# Mutations at the interface of a nanobody and a HIRAN domain-containing protein

The target is a HIRAN domain-containing protein: MNRLEFLKQILAGFGGFWLAGKRAEAKPAEKPEPVSLGIMPVAGYRYYDGKKIENRIKPGDKARLKREPENKYDRDAIAVYIMGHKIGYIPRRHNPVIALMMDQQANVNATIAYVNKEEEEEGRVWVEVSV

The starting binder is a nanobody (VHH), numbered sequentially along the chain: EVQLVESGGGLVQTGDSLRLSCAASGSTSKIILYAWFRQAPGKQRELVARVFKDGTTTYADFAKVRFTISRDTAKQTVYLQMSSLRPEDTAVYYCAVNTASGEYWGQGTQVTVSS

A model of the two together, with the target as the first chain:
């Protein structure tokens, strides 16, 4: 069993799929579904370039995750980019497992799940992370 | 900082309908997502349905036809309308919410569907 398959089982069994989505093996259908690792706010949104493109960010938009293992404050840091702009980070409470999967070269995807237009700072933009 | 109270569970027969309720209190303006999960004995907890603050909904495949999630924003309450219930729907049903600072769960309500 490789580490990625083991981590997927743990997340499926303990609610690592927070309010996010389906279990990896929701049924024995032959078409595999992505495993959701959760829906989470983009941390630090107010400090980066999200406001420059704020009106263009929509649910369904693809985001790019970038590991920052050299980050002095958080070795598990994962930056979030959309449309070429850095908009913040994956929150610390979510990033250890995601960072491990990325460091094991798993195909980790992120999409915009929700934009809270009533929020101007933290909690403005939400992403769903999946493998 | 958010408290959730589920209600409406019980014992019903195959084919019956049941409406679950989840009343939220506390910092409810910070909630961006309400969800229903269920857990049958010996099985993993699974999503049933979720609704975002803007009304967008998502359903598990097994729930798409028979279950409807809805909100009453004035009462800070989320509902799960279940119809055509089957014995395999027997589970503890949990209400949950997500905020920027974390997630909150209710204590669950038992739904038992007899054959």
């Amino acid at each position: 069993m490789n580490r990625l398959e083991f981590l997927k089982q743990i997340l499926a069994g303990f609610g690592g799929f927070w309010l996010a989505g389906k279990r990896a093996e929701a049924k024995p259908a032959e078409k595999p579904e992505p495993v959701s690792l959760g829906i989470m706010p983009v941390a630090g949104y107010r400090y980066y370039d999200g406001k420059k493109i704020e009106n263009r960010i929509k649910p369904g938009d693809k985001a790019r995750l970038k590991r920052e293992p050299e980050n002095k404050y958080d070795r598990d840091a994962i930056a979030v980019y959309i449309m070429g702009h850095k908009i913040g980070y994956i929150p610390r409470r979510h990033n250890p497992v995601i960072a491990l999967m990325m460091d094991q070269q798993a195909n980790v995807n992120a999409t915009i799940a929700y934009v809270n237009k009533e929020e101007e700072e933290e909690g403005r933009v939400w992403v769903e992370v999946s493998v | 900082e958010v408290q959730l109270v589920e209600s409406g569970g019980g014992l019903v027969q195959t084919g019956d309908s049941l409406r679950l309720s989840c009343a939220a209190s506390g910092s409810t303006s910070k909630i961006i997502l309400y969800a229903w999960f269920r857990q049958a004995p010996g099985k993993q907890r699974e999503l049933v349905a979720r609704v975002f603050k803007d009304g967008t909904t998502t359903y598990a495949d097994f729930a798409k036809v028979r279950f409807t999630i809805s909100r009453d924003t004035a009462k800070q309450t989320v509902y799960l309308q279940m119809s055509s219930l089957r014995p395999e729907d027997t589970a503890v049903y949990y209400c949950a919410v997500n905020t920027a600072s974390g997630e909150y769960w209710g204590q669950g309500t038992q739904v038992t569907v007899s054959s």

All structures and binding effects are predictions from computed models of the interface, not measurements.

1. Binding is examined for I to L at position 32 (CDR1) with T to I at position 99 (CDR3), and the prediction is a large loss relative to the starting sequence. I32 originally rests on the target's Y114 and W126, while T99 only grazes target residues R93 and W126. The variant cannot be placed reliably on the target, and neither mutation can be blamed alone. The starting design remains the parent sequence.

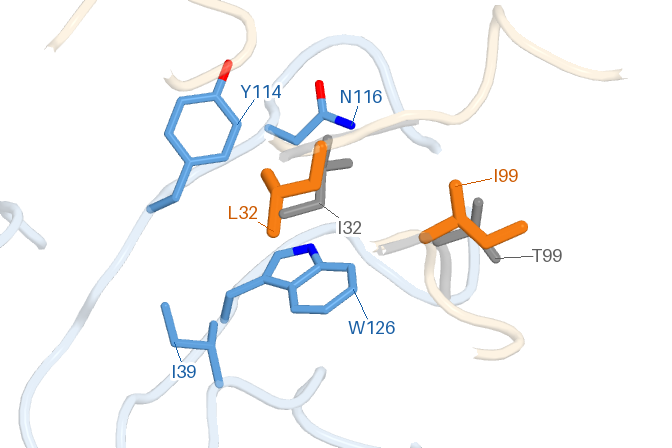
I to L at position 32 and T to I at position 99, with old side chains gray, new ones orange and target residues, including Y114 and W126, blue. Throughout, dashed lines are the polar contacts of just the one model drawn; the text counts only contacts that most of the models share.

2. The A to Y mutation at position 100 (CDR3) is predicted to help. A100 lies against the target's W126 and makes a backbone hydrogen bond to target R93. Tyrosine keeps that bond, packs against the target's P41, E122 and G123, and hydrogen-bonds to E122, suggesting that a ring covers surface beyond the reach of a methyl group. The binder also moves, bringing its L33 and R50 onto target I39. This variant becomes the parent sequence.

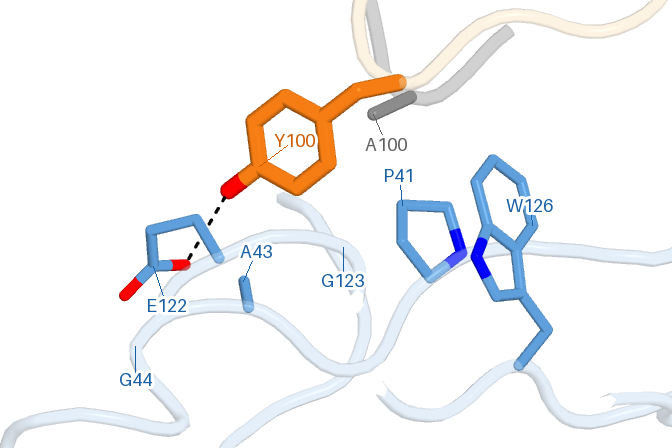
A to Y at position 100, with target residues P41, E122, G123 and W126.

3. Compared with the parent sequence, the binder carrying L to V at position 33 (CDR1) and R to K at position 50 (CDR2) shows a loss of predicted affinity. In a shifted pose, K50 preserves the arginine's packing against target I39 and its salt bridge to target E128. V33, however, loses the leucine's hold on I39. The shorter side chain at 33 is a plausible cause, though it is not tested alone. Neither mutation is kept.

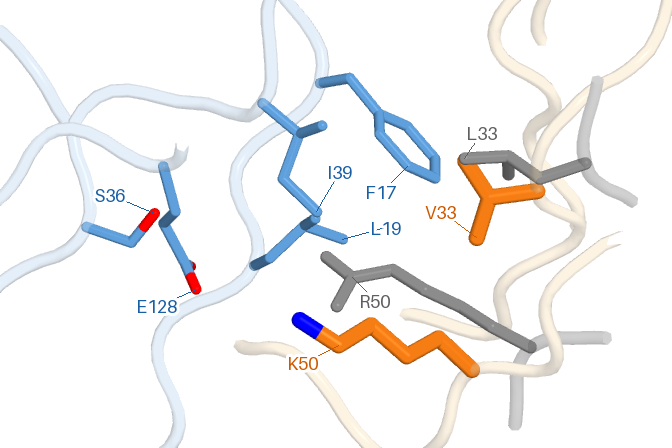
L to V at position 33 and R to K at position 50, with target residues I39 and E128.

4. For F to V at position 52 (CDR2) with Y to H at position 100, the computed result is a large loss of binding. In the parent sequence, F52 covers the target's I39 and Y114, and Y100 covers its P41, E122 and G123. Both replacements offer less nonpolar surface, which may explain the loss, but no dependable model shows their contacts. The pair is dropped.

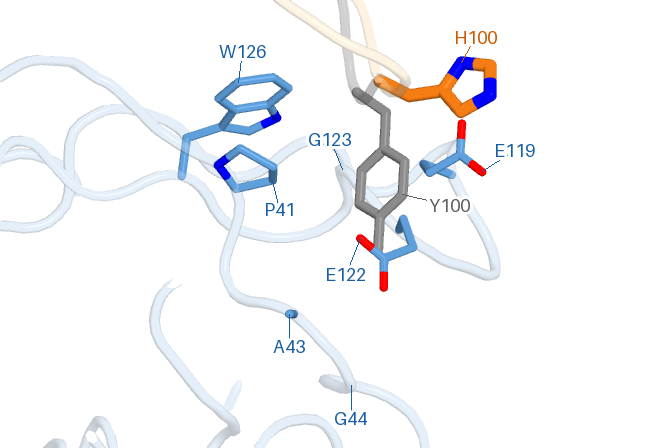
Y to H at position 100, with target residues P41, E122 and G123.

5. The T to Y mutation at position 99 is predicted to hurt severely. Threonine and tyrosine alike only brush the target's R93 and W126, so the contacts do not explain the result. T99 stays.

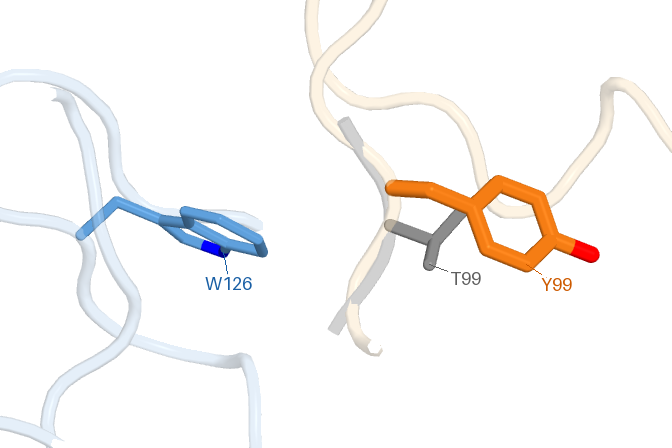
T to Y at position 99, with target residue W126.

6. Relative to the parent sequence, the binder carrying D to E at position 54 (CDR2) shows a large loss of predicted affinity. D54 sits against the target's Y114, whereas the variant has no well-defined binding mode. Since the charge is unchanged, the extra methylene of glutamate probably fits poorly here. D54 is retained.

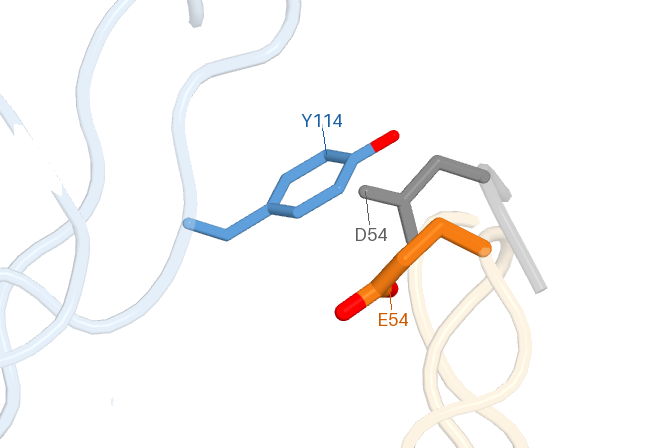
D to E at position 54, with target residue Y114.

7. Binding is examined for N to S at position 98 (CDR3) with Y to F at position 100, and the prediction is a gain. N98 hydrogen-bonds to the backbone of target I39, while S98 instead lies against target W126. F100 gives up the hydrogen bond to target E122 but keeps the ring's packing and the backbone bond to target R93, so the hydroxyl appears dispensable. As the binder repositions, its T99 gains a backbone hydrogen bond to R93 and its E103 settles against the same residue. Both mutations enter the parent sequence, their separate effects unresolved.

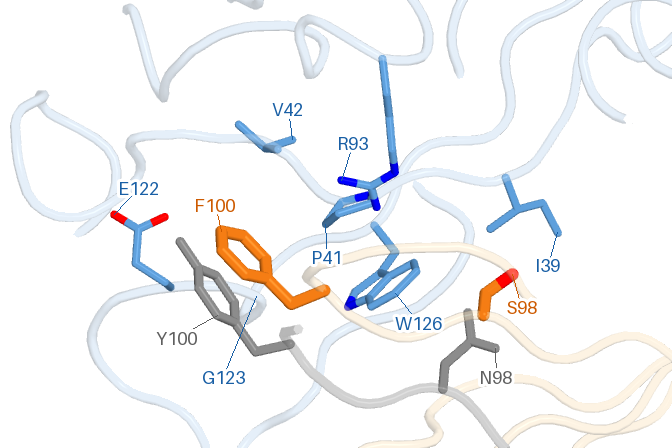
N to S at position 98 and Y to F at position 100, with target residues I39, P41, R93, E122 and W126.

8. Together, G to D at position 102 and E to V at position 103, both in CDR3, are predicted to hurt greatly. G102 hardly meets the target, but E103 forms a salt bridge with target R93 and a hydrogen bond to target H94. A valine side chain can make neither, and replacing glycine may also restrict the loop. The modelled complex is too uncertain to distinguish these explanations, and the parent sequence stands.

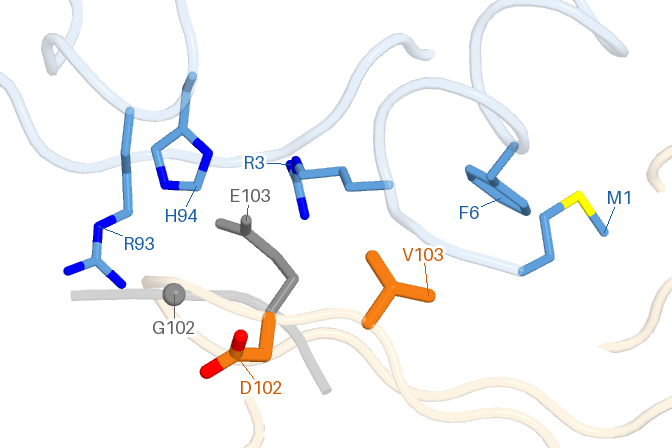
G to D at position 102 and E to V at position 103, with target residues R93 and H94.

9. Compared with the parent sequence, the binder carrying only E to T at position 103 shows lower predicted affinity. The pose changes, T103 meets the target's F17 instead of R93 and H94, and the binder's T99 loses its backbone bond to R93. A short, neutral side chain apparently cannot replace a carboxylate beside this arginine. E103 is kept.

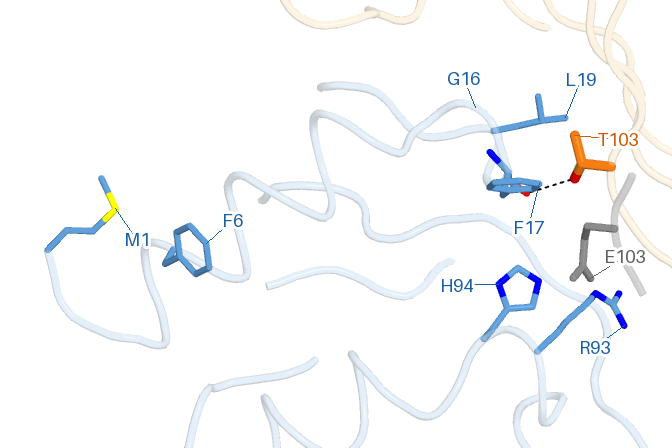
E to T at position 103, with target residues F17, R93 and H94.

10. For L to I at position 33 with S to K at position 101 (CDR3), the computed result is a gain in binding. I33 keeps the leucine's contact with target I39 and also reaches target W126. Where S101 only skims target R93, K101 makes a backbone hydrogen bond to it, so the contacts suggest no role for the new charge. Elsewhere, the binder's D54 gains a backbone hydrogen bond to target Y114, while its R50 loses the salt bridge to target E128, and its F52 and E103 stop packing against target A113 and R93, respectively. Either mutation may drive the improvement, and both join the parent sequence.

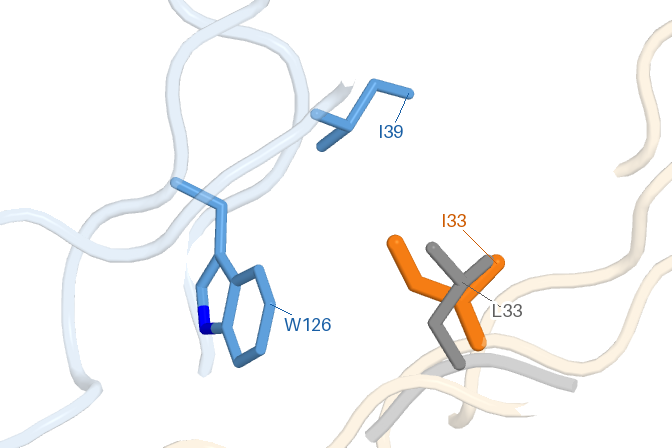
L to I at position 33, with target residues I39 and W126.

11. The combination of I to V at position 32 and F to Y at position 100 seems to do little to predicted binding. V32, β-branched like isoleucine, still rests on the target's Y114 and W126. Y100 regains the hydrogen bond to target E122 and adds contact with target A43, without net benefit. The mutations may each be neutral or may offset one another, and the parent sequence is unchanged.

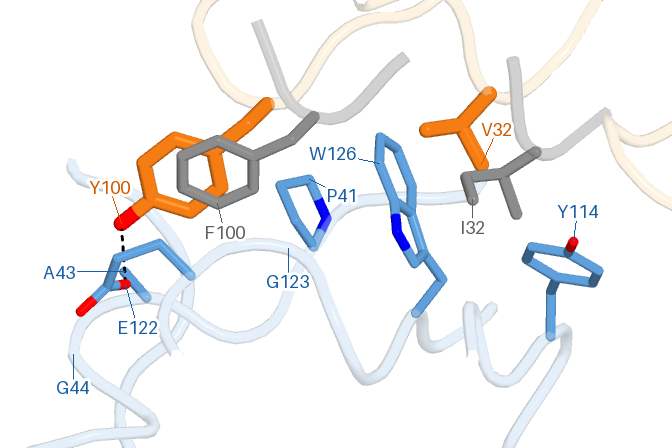
I to V at position 32 and F to Y at position 100, with target residues A43, Y114, E122 and W126.

12. Against the parent sequence, the binder carrying I to T at position 33 and F to Y at position 52 shows a large loss of predicted affinity. I33 and F52 both lie on target I39, and respectively on target W126 and Y114. Each mutation brings a hydroxyl to this largely nonpolar patch, where burying it could be costly. Without a trustworthy pose this remains an inference, and both are discarded.

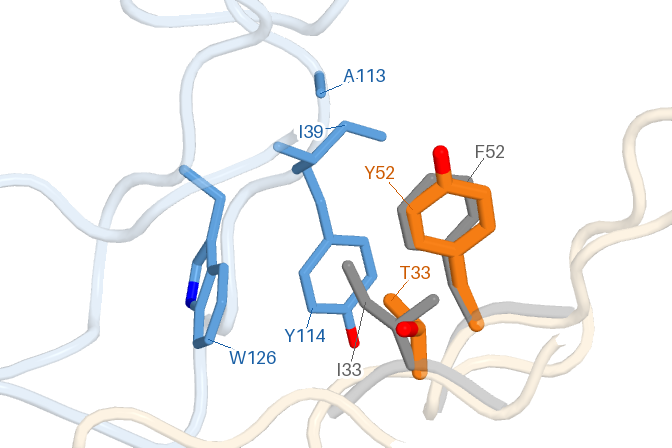
I to T at position 33 and F to Y at position 52, laid onto the parent's pose, with target residues I39, Y114 and W126.

13. Binding is examined for I to F at position 32 with F to Y at position 100, and the prediction is a large loss. F32 keeps the target's Y114 and W126 and extends to its E119 and G123. Meanwhile, the ring at binder position 100 leaves G123, and the binder's K53 loses its salt bridge to target E118. Because Y100 is tolerated alongside V32 in trial 11, the bulk of F32 is the likelier cause. The variant is set aside.

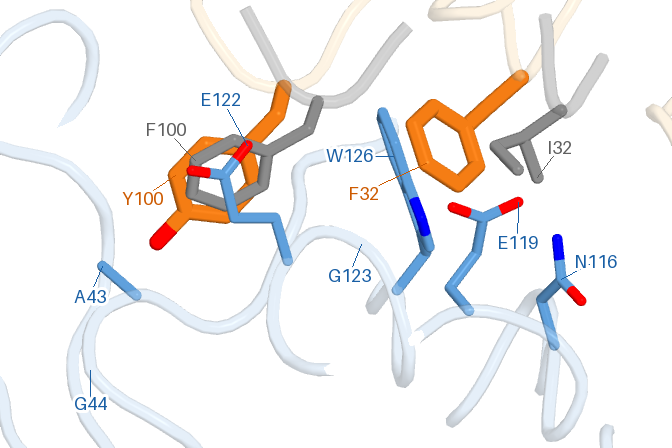
I to F at position 32 and F to Y at position 100, with target residues E119, E122, G123 and W126.

14. The I to G mutation at position 32 is predicted to hurt sharply. Lacking a side chain, glycine scarcely reaches the target's Y114 and W126. The binder's K53 loses its salt bridge, and its D54 and K101 lose their backbone hydrogen bonds. New packing of K53 on target Y114 and of E103 on target R93 does not compensate. I32 thus appears to support the wider interface, and it stays.

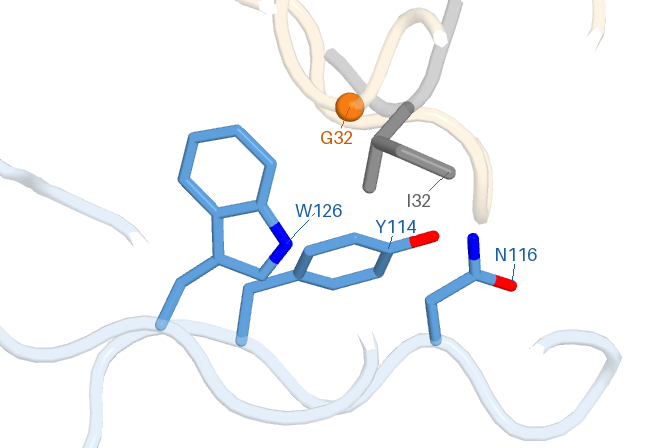
I to G at position 32, with target residues Y114, N116 and W126.

15. In comparison to the parent sequence, the binder carrying I to L at position 32 and S to Y at position 98 shows a loss of predicted affinity. Both positions keep contact with target W126, but L32 leaves the target's Y114 for E119 and G123, and Y98 adds target I39. In the altered pose, the binder's K53 switches from target E118 to E119, its F100 trades target G123 for A43, and its R50 regains target E128. Binder E103 loses its salt bridge to target R93. The new shapes may push the binder out of a better register, and neither is adopted.

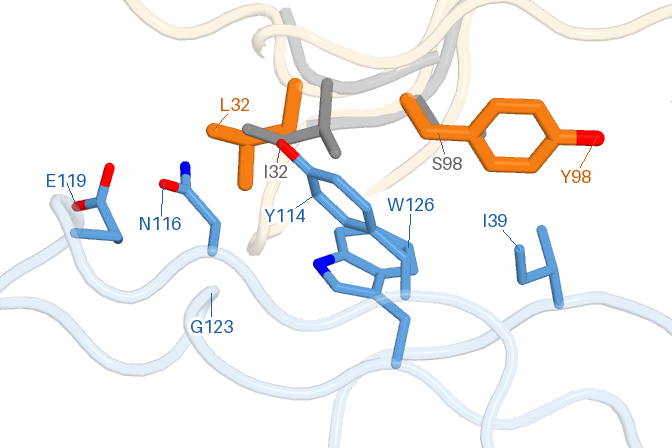
I to L at position 32 and S to Y at position 98, with target residues I39, Y114, E119 and W126.

16. For R to F at position 50 with D to L at position 54, the computed result is a large loss of binding. In the parent sequence, R50 leans on target I39, and D54 lies against target Y114 and makes a backbone hydrogen bond to it. Hydrophobic replacements might seem suited to such partners, yet the variant finds no convincing placement, so its contacts offer no explanation. Neither mutation is carried forward.

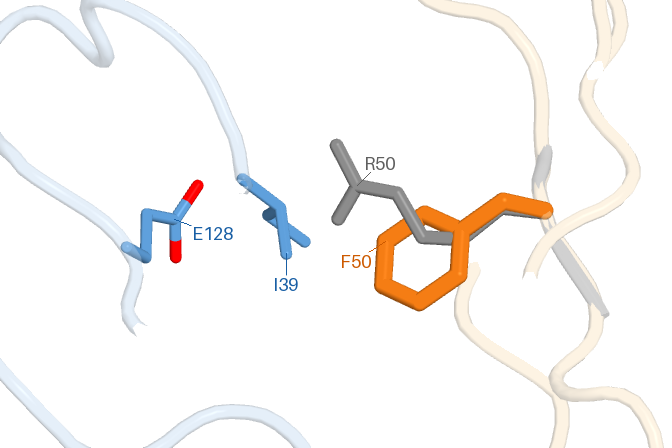
R to F at position 50, laid onto the parent's pose, with target residues I39 and E128.

The best design comes from trial 10 and differs from the start by I33, S98, F100 and K101. Its interface is modelled with confidence, and it is predicted to bind far better than the starting nanobody.

Its sequence is: EVQLVESGGGLVQTGDSLRLSCAASGSTSKIIIYAWFRQAPGKQRELVARVFKDGTTTYADFAKVRFTISRDTAKQTVYLQMSSLRPEDTAVYYCAVSTFKGEYWGQGTQVTVSS

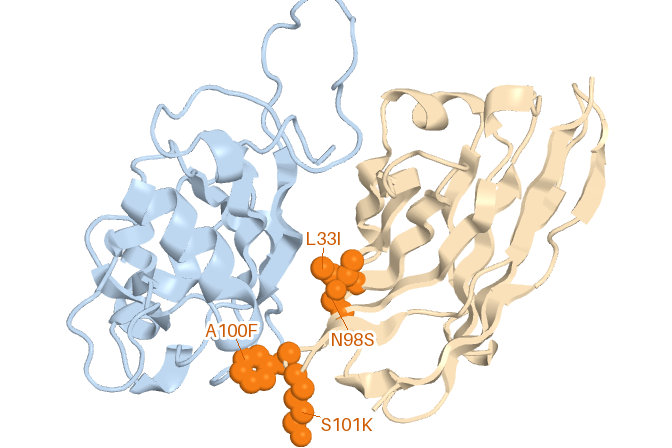
The whole final complex, with the target pale blue, the binder pale orange and side chains that differ from the start as orange spheres.

The predictions favor a binder that covers the target's I39, Y114 and W126 with closely fitted nonpolar side chains: isoleucine or possibly valine at 32, isoleucine at 33 and phenylalanine at 52, accompanied by R50 and a small serine at 98. At 100 they favor phenylalanine or tyrosine against the target's P41, E122 and G123. Polar contacts surround this core, with binder K53 paired to target E118, binder D54 on target Y114, backbone hydrogen bonds from positions 100 and 101 to target R93, and glutamate at 103 engaging target R93 and H94.

Single mutations argue against glycine at 32, glutamate at 54, tyrosine at 99 and threonine at 103. Paired mutations argue, less directly, against leucine or phenylalanine at 32, smaller or hydroxyl-bearing residues at 33 and 52, and hydrophobic replacements at 50 and 54. Across these positions, the predictions favor a particular side-chain shape over added bulk or mere chemical similarity.